Editing a minibinder against a tyrosine-type recombinase/integrase

The target is a tyrosine-type recombinase/integrase: MTLVLPKRPQRIPELLTRQEVTRLLSAVSNPTHQALLSIIYGCGLRVSEAVALRVKDVDGERHLLRIDQGKGAKDRMVPLAPGLLQVLRQYWRVRRPMPWLFPSDLLPDRHLQISTPQKVYHQAKSASGIQKSGGIHALRHAYATHQLAQGVPLHELQQLLGHSDLRSTQRYLHWLPGVTPQNRGPVDLIAGLGGG

The starting minibinder: MSEEEEVEKLFDEEMEYFEKAKEEGEIEDPEQELIDIFLFFTYLFDIARSVRELRENGDLEVAEELLEELESYMEATREQIQ

Computed backbone of the complex, before any changes:
């Protein structure tokens, strides 16, 4: 397939700064919703993956999060950076969810639908005075861009994002020259929000 | 041809395209262009997946909101090609 490439996108998603993400997350008063948006940004999750997390998917001892990828794909393991793990532990102290990490308030034996974080995101964005376009998917986009800005190589980022339809390309990109060893895992974006 | 050989060939063809665009003065950094395009399509595909899920769950208002966002980015890309 021949791809015609744009010279310069005029309407690409506007990137949230780390400071804007901090303000946005701080504007969310519901602790379930705040933890949900925090994990989307902090682990670079698809919104559908995040809402479907179970408590058992969080391994605080090993600092790992298990993601069910669907489509018959194997689960992926994403590191839980210390700052994000602290957010999840604070959430656990306020709310004791089971078995879903983010249960519906109305139907607690179900997880939240993806429409909820979309609505919460827009409310928080408005409350924060952020005028940029885009919805909940801007958080995962910001994760990806912020990780690259910290020097995470593209092949590692693809693994973190769980691009199963690019699995062969991901394997090839792992062989590219110029991979730096100092960025062997995701940057703890949540901790960085607190410390500047 | 093995799966790995097909992926390697496709990647080399994509990089060759970007390298030629640099030689013609269209872009400055072929690797950054590949990164930018990869992230942009990742973003679009994630929205499309969410639209599908919202429609399947009957949440049509939010699905339409996300579809409008998706269409705006596709329209902007189409304008840049011309």
């Amino acid at each position: 397939m021949t791809l015609v490439l744009p010279k310069r996108p005029q309407r690409i998603p506007e990137l949230l700064t780390r400071q804007e993400v901090t303000r946005l997350l701080s504007a969310v008063s519901n602790p379930t919703h705040q933890a949900l948006l925090s994990i989307i940004y902090g682990c670079g999750l698809r919104v559908s993956e995040a809402v479907a997390l179970r408590v058992k998917d969080v391994d605080g001892e090993r600092h790992l999060l298990r993601i069910d990828q669907g489509k018959g794909a194997k689960d992926r393991m994403v590191p839980l950076a210390p700052g994000l793990l602290q957010v999840l532990r604070q959430y656990w102290r306020v709310r004791r969810p089971m078995p879903w990490l983010f249960p519906s308030d109305l139907l607690p034996d179900r997880h939240l639908q993806i429409s909820t974080p979309q609505k919460v995101y827009h409310q928080a964005k408005s409350a924060s005075g952020i005028q940029k376009s885009g919805g909940i998917h801007a958080l995962r986009h910001a994760y990806a861009t912020h990780q690259l800005a910290q020097g995470v190589p593209l092949h590692e980022l693809q693994q973190l994002l769980g691009h199963s339809d690019l699995r062969s390309t991901q394997r090839y990109l792992h062989w590219l020259p110029g991979v730096t060893p100092q960025n062997r895992g995701p940057v703890d974006l949540i901790a960085g929000l607190g410390g500047g | 041809m093995s799966e790995e050989e097909e992926v390697e060939k496709l990647f080399d063809e994509e990089m060759e395209y970007f390298e030629k665009a640099k030689e013609e003065g269209e872009i400055e950094d072929p690797e950054q262009e590949l990164i930018d395009i990869f992230l942009f399509f990742t973003y679009l595909f994630d929205i499309a997946r969410s639209v599908r899920e919202l429609r399947e769950n009957g949440d049509l208002e939010v699905a339409e909101e996300l579809l409008e966002e998706l269409e705006s980015y596709m329209e902007a890309t189409r304008e840049q090609i011309q």

None of these binders has been made or tested, so every structure and binding effect is a prediction.

Does D46F+E79K bring any binding benefit?

Result: None; it is predicted to be a severe liability. Binder D46, on helix 2, forms salt bridges with target R46 and R140, while binder E79 has no steady partner. The variant cannot be placed reliably on the target. Losing the charge that pairs with both arginines is the likely cause, though this round does not separate the edits.

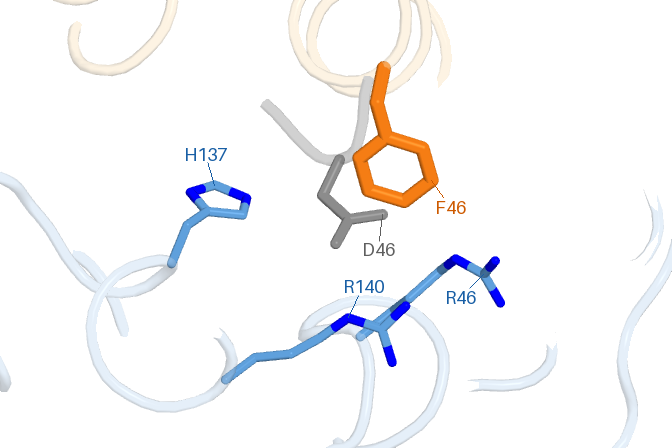
D46F laid onto the earlier pose near target R46, H137 and R140, with the old side chain gray, the new one orange and target residues blue. The close-ups each come from a single predicted structure, whose polar contacts are dashed; the text goes by what most predictions agree on, which may be fewer bonds.

Does E31N weaken or strengthen the grip?

Result: Neither; the predicted grip is essentially unchanged. Binder position 31, on helix 2, makes no lasting target contact as glutamate or asparagine. The starting design remains the baseline.

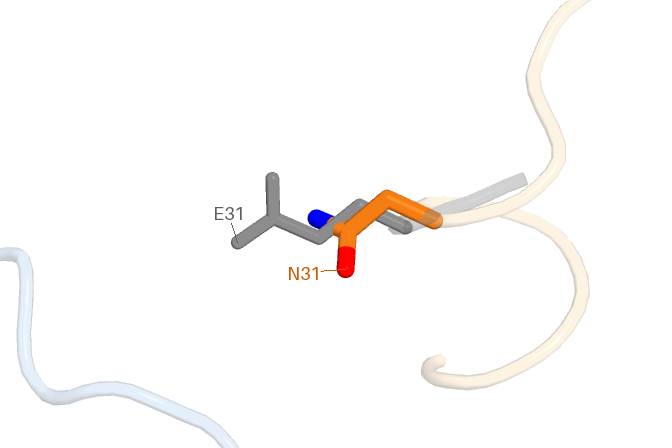
E31N with the old binder laid onto the new pose and no target residue near enough to draw.

If I37T+N57A were adopted, would it be worth keeping?

Result: Yes, predicted binding improves, and this becomes the baseline. On binder helix 2, I37 rests against target L5, whereas the smaller T37 meets target L173. Binder N57 has no steady contact, and A57 just grazes target I114. The pose shifts, bringing binder E3, E4 and V7 against target H163, Q159 and Q158. That engagement of helix 1 may explain the gain, but neither edit can be credited alone.

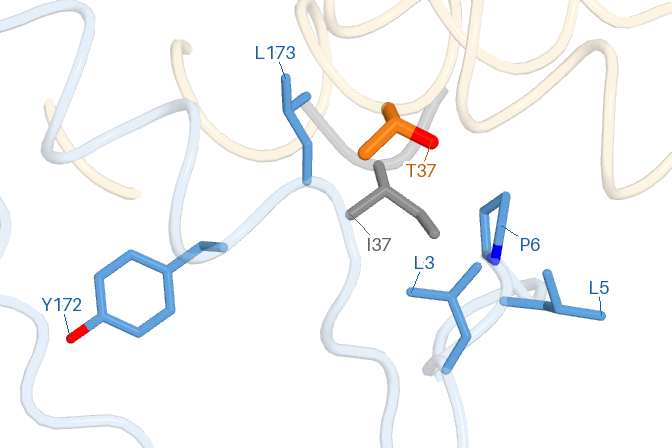
I37T with target L3, L5, P6, Y172 and L173.

True or false: E14W costs the binder some binding?

Result: False; it gains predicted binding and joins the baseline. Binder E14, on helix 1, lies against target L173 and H174, hydrogen bonding to the latter. W14 instead packs against target L166 and W175 and hydrogen bonds to Q170. Tryptophan's broad ring and NH group plausibly suit this partly nonpolar patch. The pose shifts again, and binder L10 and E13 reach target R167.

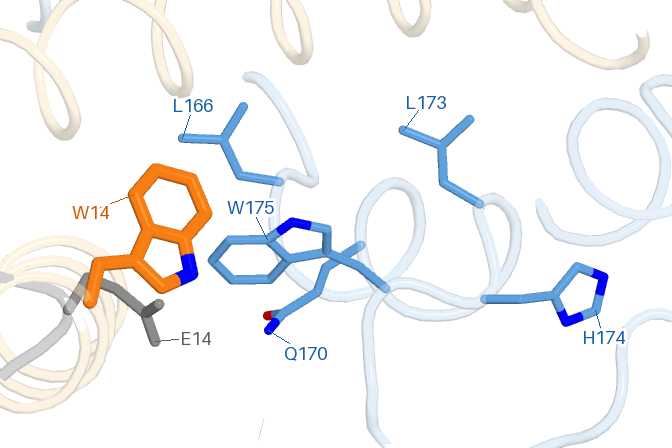
E14W with target L166, Q170, L173, H174 and W175.

Is I47Y bad news for binding?

Result: Yes, predicted binding suffers, so I47 stays. Both side chains touch target H137 from helix 2, but with tyrosine the binder moves. Despite new contacts elsewhere, its W14, L39 and Y43 lose target L166, A144 and P13, respectively. The ring may be too bulky here.

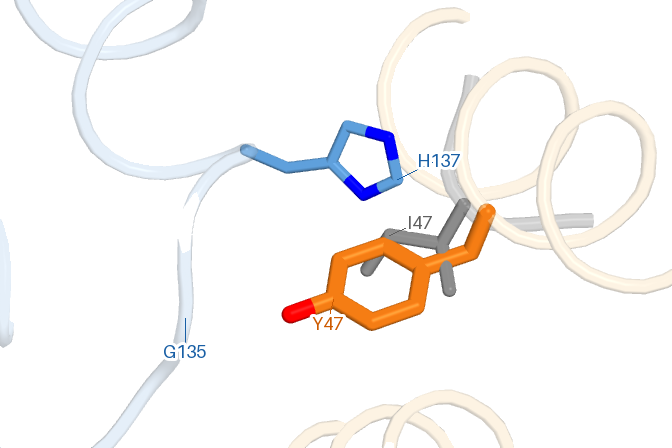
I47Y with target G135 and H137.

Does L66N make this a weaker binder?

Result: Not weaker, just about equivalent in the prediction, and the baseline stands. Binder L66, on helix 3, leans on target H137; N66 hydrogen bonds to target Q118 and H137. Meanwhile binder D46 and S50 lose their hydrogen bonds to that histidine, so gains and losses may cancel.

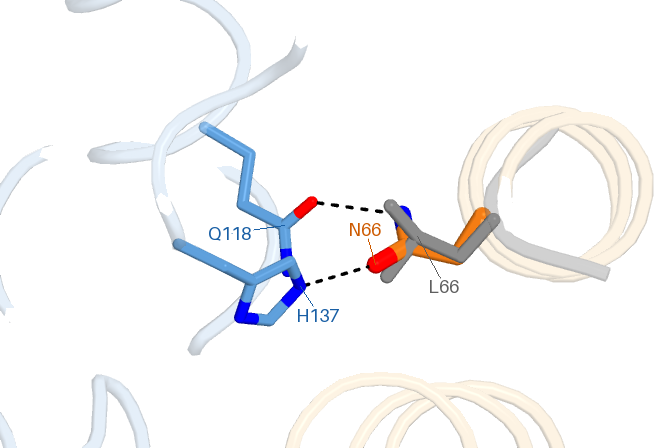
L66N with target Q118 and H137.

Is there any benefit from F38I?

Result: None; it is a major predicted liability and is dropped. Binder F38 reaches from helix 2 into a patch formed by target L154, L157, Q158, L161 and L166. Isoleucine retains only L154, and binder L10, E13 and W14 lose contacts too. This leucine-rich surface seems to need the larger, flat ring.

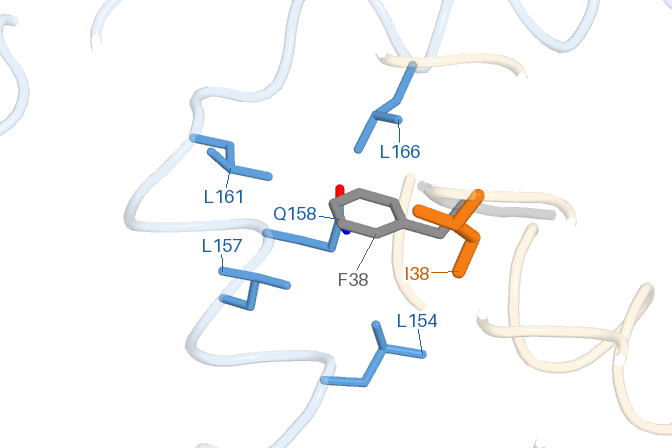
F38I with target L154, L157, Q158, L161 and L166.

Would T42Q+S50D loosen or tighten the binder's hold?

Result: It is predicted to loosen it greatly, and neither helix 2 edit is kept. Binder position 42 only brushes the target either way. Binder S50 hydrogen bonds to target H137; D50 does too, adding a bond to target Q118 and packing against I114 and H137. Partly burying a charge may cost more than those contacts repay, although Q42 could share the blame.

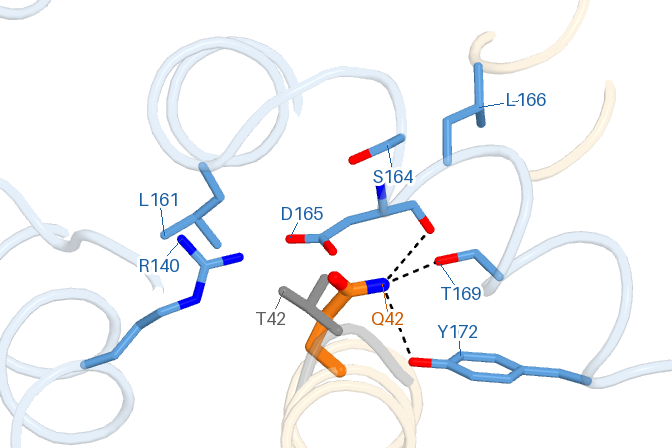
T42Q with target R140, L161, S164, D165, L166, T169 and Y172.

Would I47M be worth keeping?

Result: No, modelled binding declines. Methionine still meets target H137, but binder W14 loses target L166 and Q170, and binder L39 loses target A144. Taken with tyrosine, this suggests that compact, branched isoleucine seats the binder better than longer side chains do.

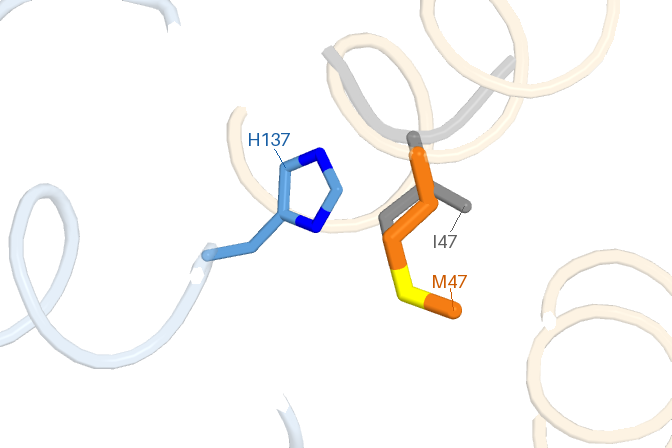
I47M with target H137.

True or false: D12E+F45G sacrifices some binding?

Result: False; predicted binding is retained, though the baseline stays. Binder position 12, on helix 1, has no steady partner either way. Binder F45, on helix 2, covers target S164, D165 and L193, whereas glycine only skims target T169 and L193. The ring's contacts apparently contribute little.

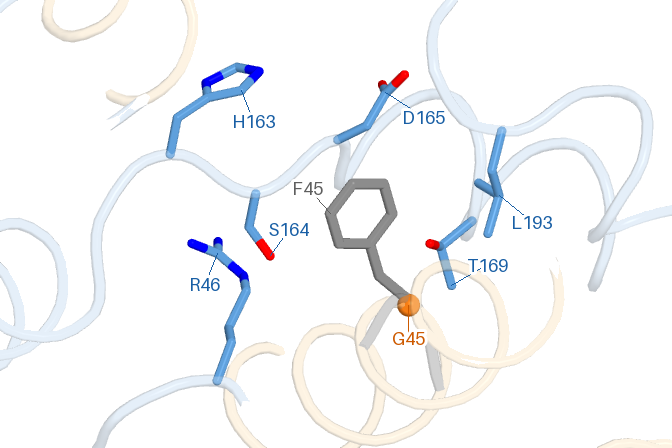
F45G with target R46, H163, S164, D165, T169 and L193.

Does E13A spell trouble for binding?

Result: Yes, computed binding suffers, so E13 stays. Alanine removes the salt bridge from helix 1 to target R167, and neighboring binder L10 and W14 lose contacts as others form. The charge pair probably helps hold this helix in position.

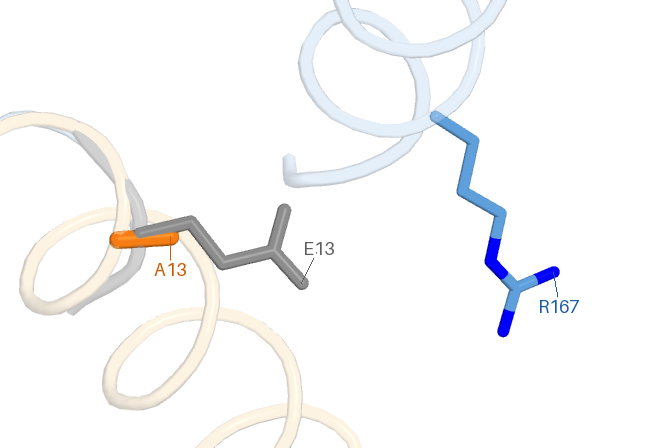
E13A with target R167.

Might E31N+F45G leave us with a weaker binder?

Result: Not weaker, just comparable as modelled, and the baseline is unchanged. Binder position 31 still has no steady contact, and G45 again trades the ring's packing for a light touch on target T169 and L193. This supports the idea that binder F45 is dispensable.

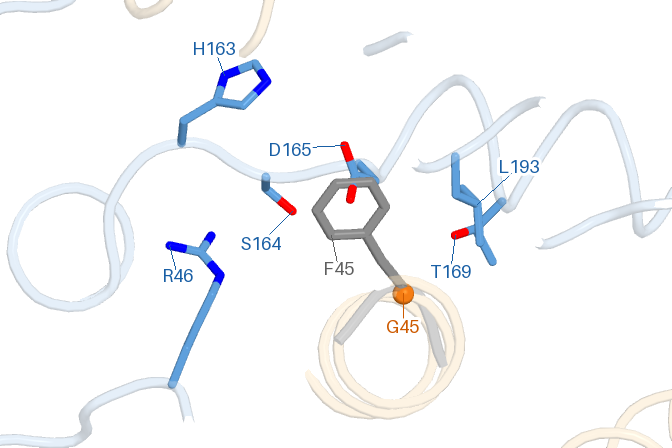
F45G beside target R46, H163, S164, D165, T169 and L193.

Does binding benefit from E19Q+S50D?

Result: No, the pair is a large predicted liability and is set aside. Binder position 19, on helix 1, has no steady contact in either form. Binder D50 again presses against target I114 and H137, keeping the histidine hydrogen bond. Two large losses now share S50D, which implicates the aspartate, though it is never tried alone.

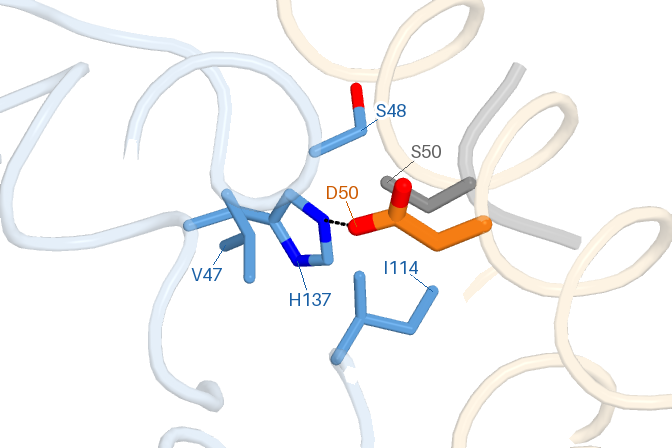
S50D with target V47, S48, I114 and H137.

Does E13Y+E26D weaken or strengthen the grip?

Result: It weakens the predicted grip and is not kept. Binder Y13 lies against target L3, giving up the salt bridge to target R167. In a binder loop, D26 loses the faint contact E26 makes with target L5. The edits are not separated, but the alanine round points toward the missing salt bridge.

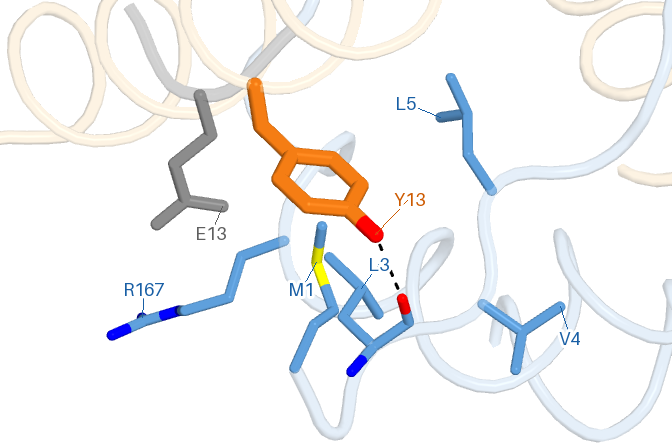
E13Y with target M1, L3, V4, L5 and R167.

Is Q80E worth adopting?

Result: Not especially; predicted binding barely changes, so Q80 stays. On helix 3, both side chains touch target K7. Glutamate cannot donate glutamine's hydrogen bond to the backbone of target R8, but that loss appears inexpensive.

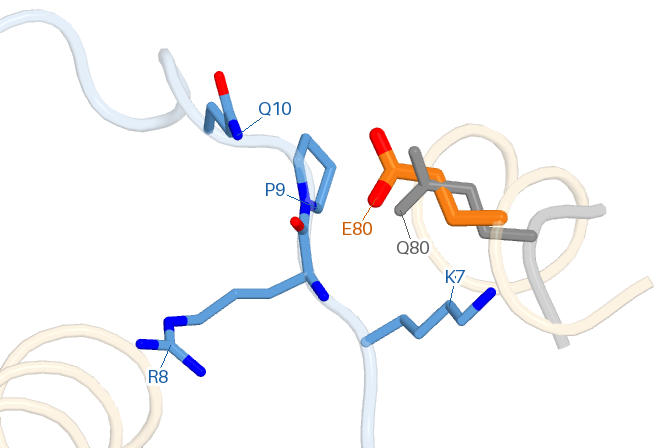
Q80E with target K7, R8, P9 and Q10.

True or false: E65S gives up some binding?

Result: True, predicted binding is lost, and the edit is dropped. Binder E65, on helix 3, hydrogen bonds to target Q118 and H122. Serine makes no steady contact, presumably because it is too short to reach them.

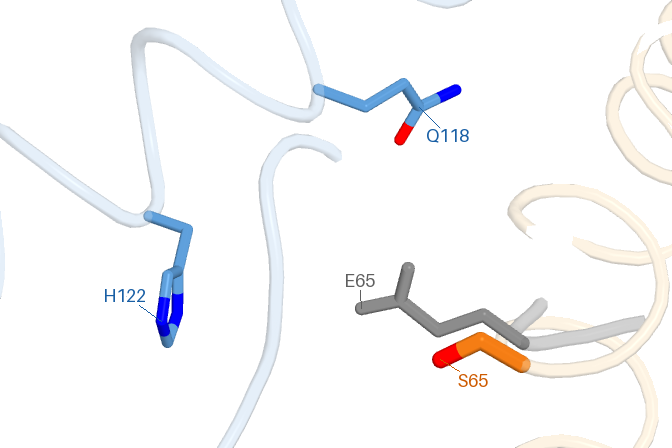
E65S with target Q118 and H122.

The best design overall carries E14W+I37T+N57A and is predicted to bind far better than the start, with a confidently modelled interface: MSEEEEVEKLFDEWMEYFEKAKEEGEIEDPEQELIDTFLFFTYLFDIARSVRELREAGDLEVAEELLEELESYMEATREQIQ

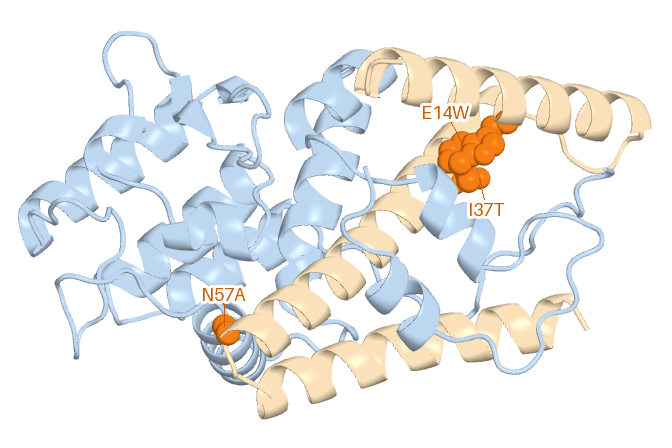
The final complex, with the target pale blue, the binder pale orange and the side chains changed by E14W+I37T+N57A as orange spheres.

So what does this target want from a binder? The predictions favor large aromatic side chains at binder positions 38 and 14: phenylalanine against the target's leucine-rich patch, and tryptophan against target L166 and W175. They favor acidic residues where a partner is within reach, with binder E13 facing target R167, binder E65 facing target Q118 and H122, and probably binder D46 facing target R46 and R140. The binder's small T37 and A57 are favored as a pair, while its positions 12, 31, 45, 66 and 80 tolerate the edits tried.

Near target H137, the predictions favor keeping the binder's compact I47 and small, neutral S50. They argue against tyrosine or methionine at 47, probably against aspartate at 50, and against shrinking binder F38 or removing the paired acidic side chains.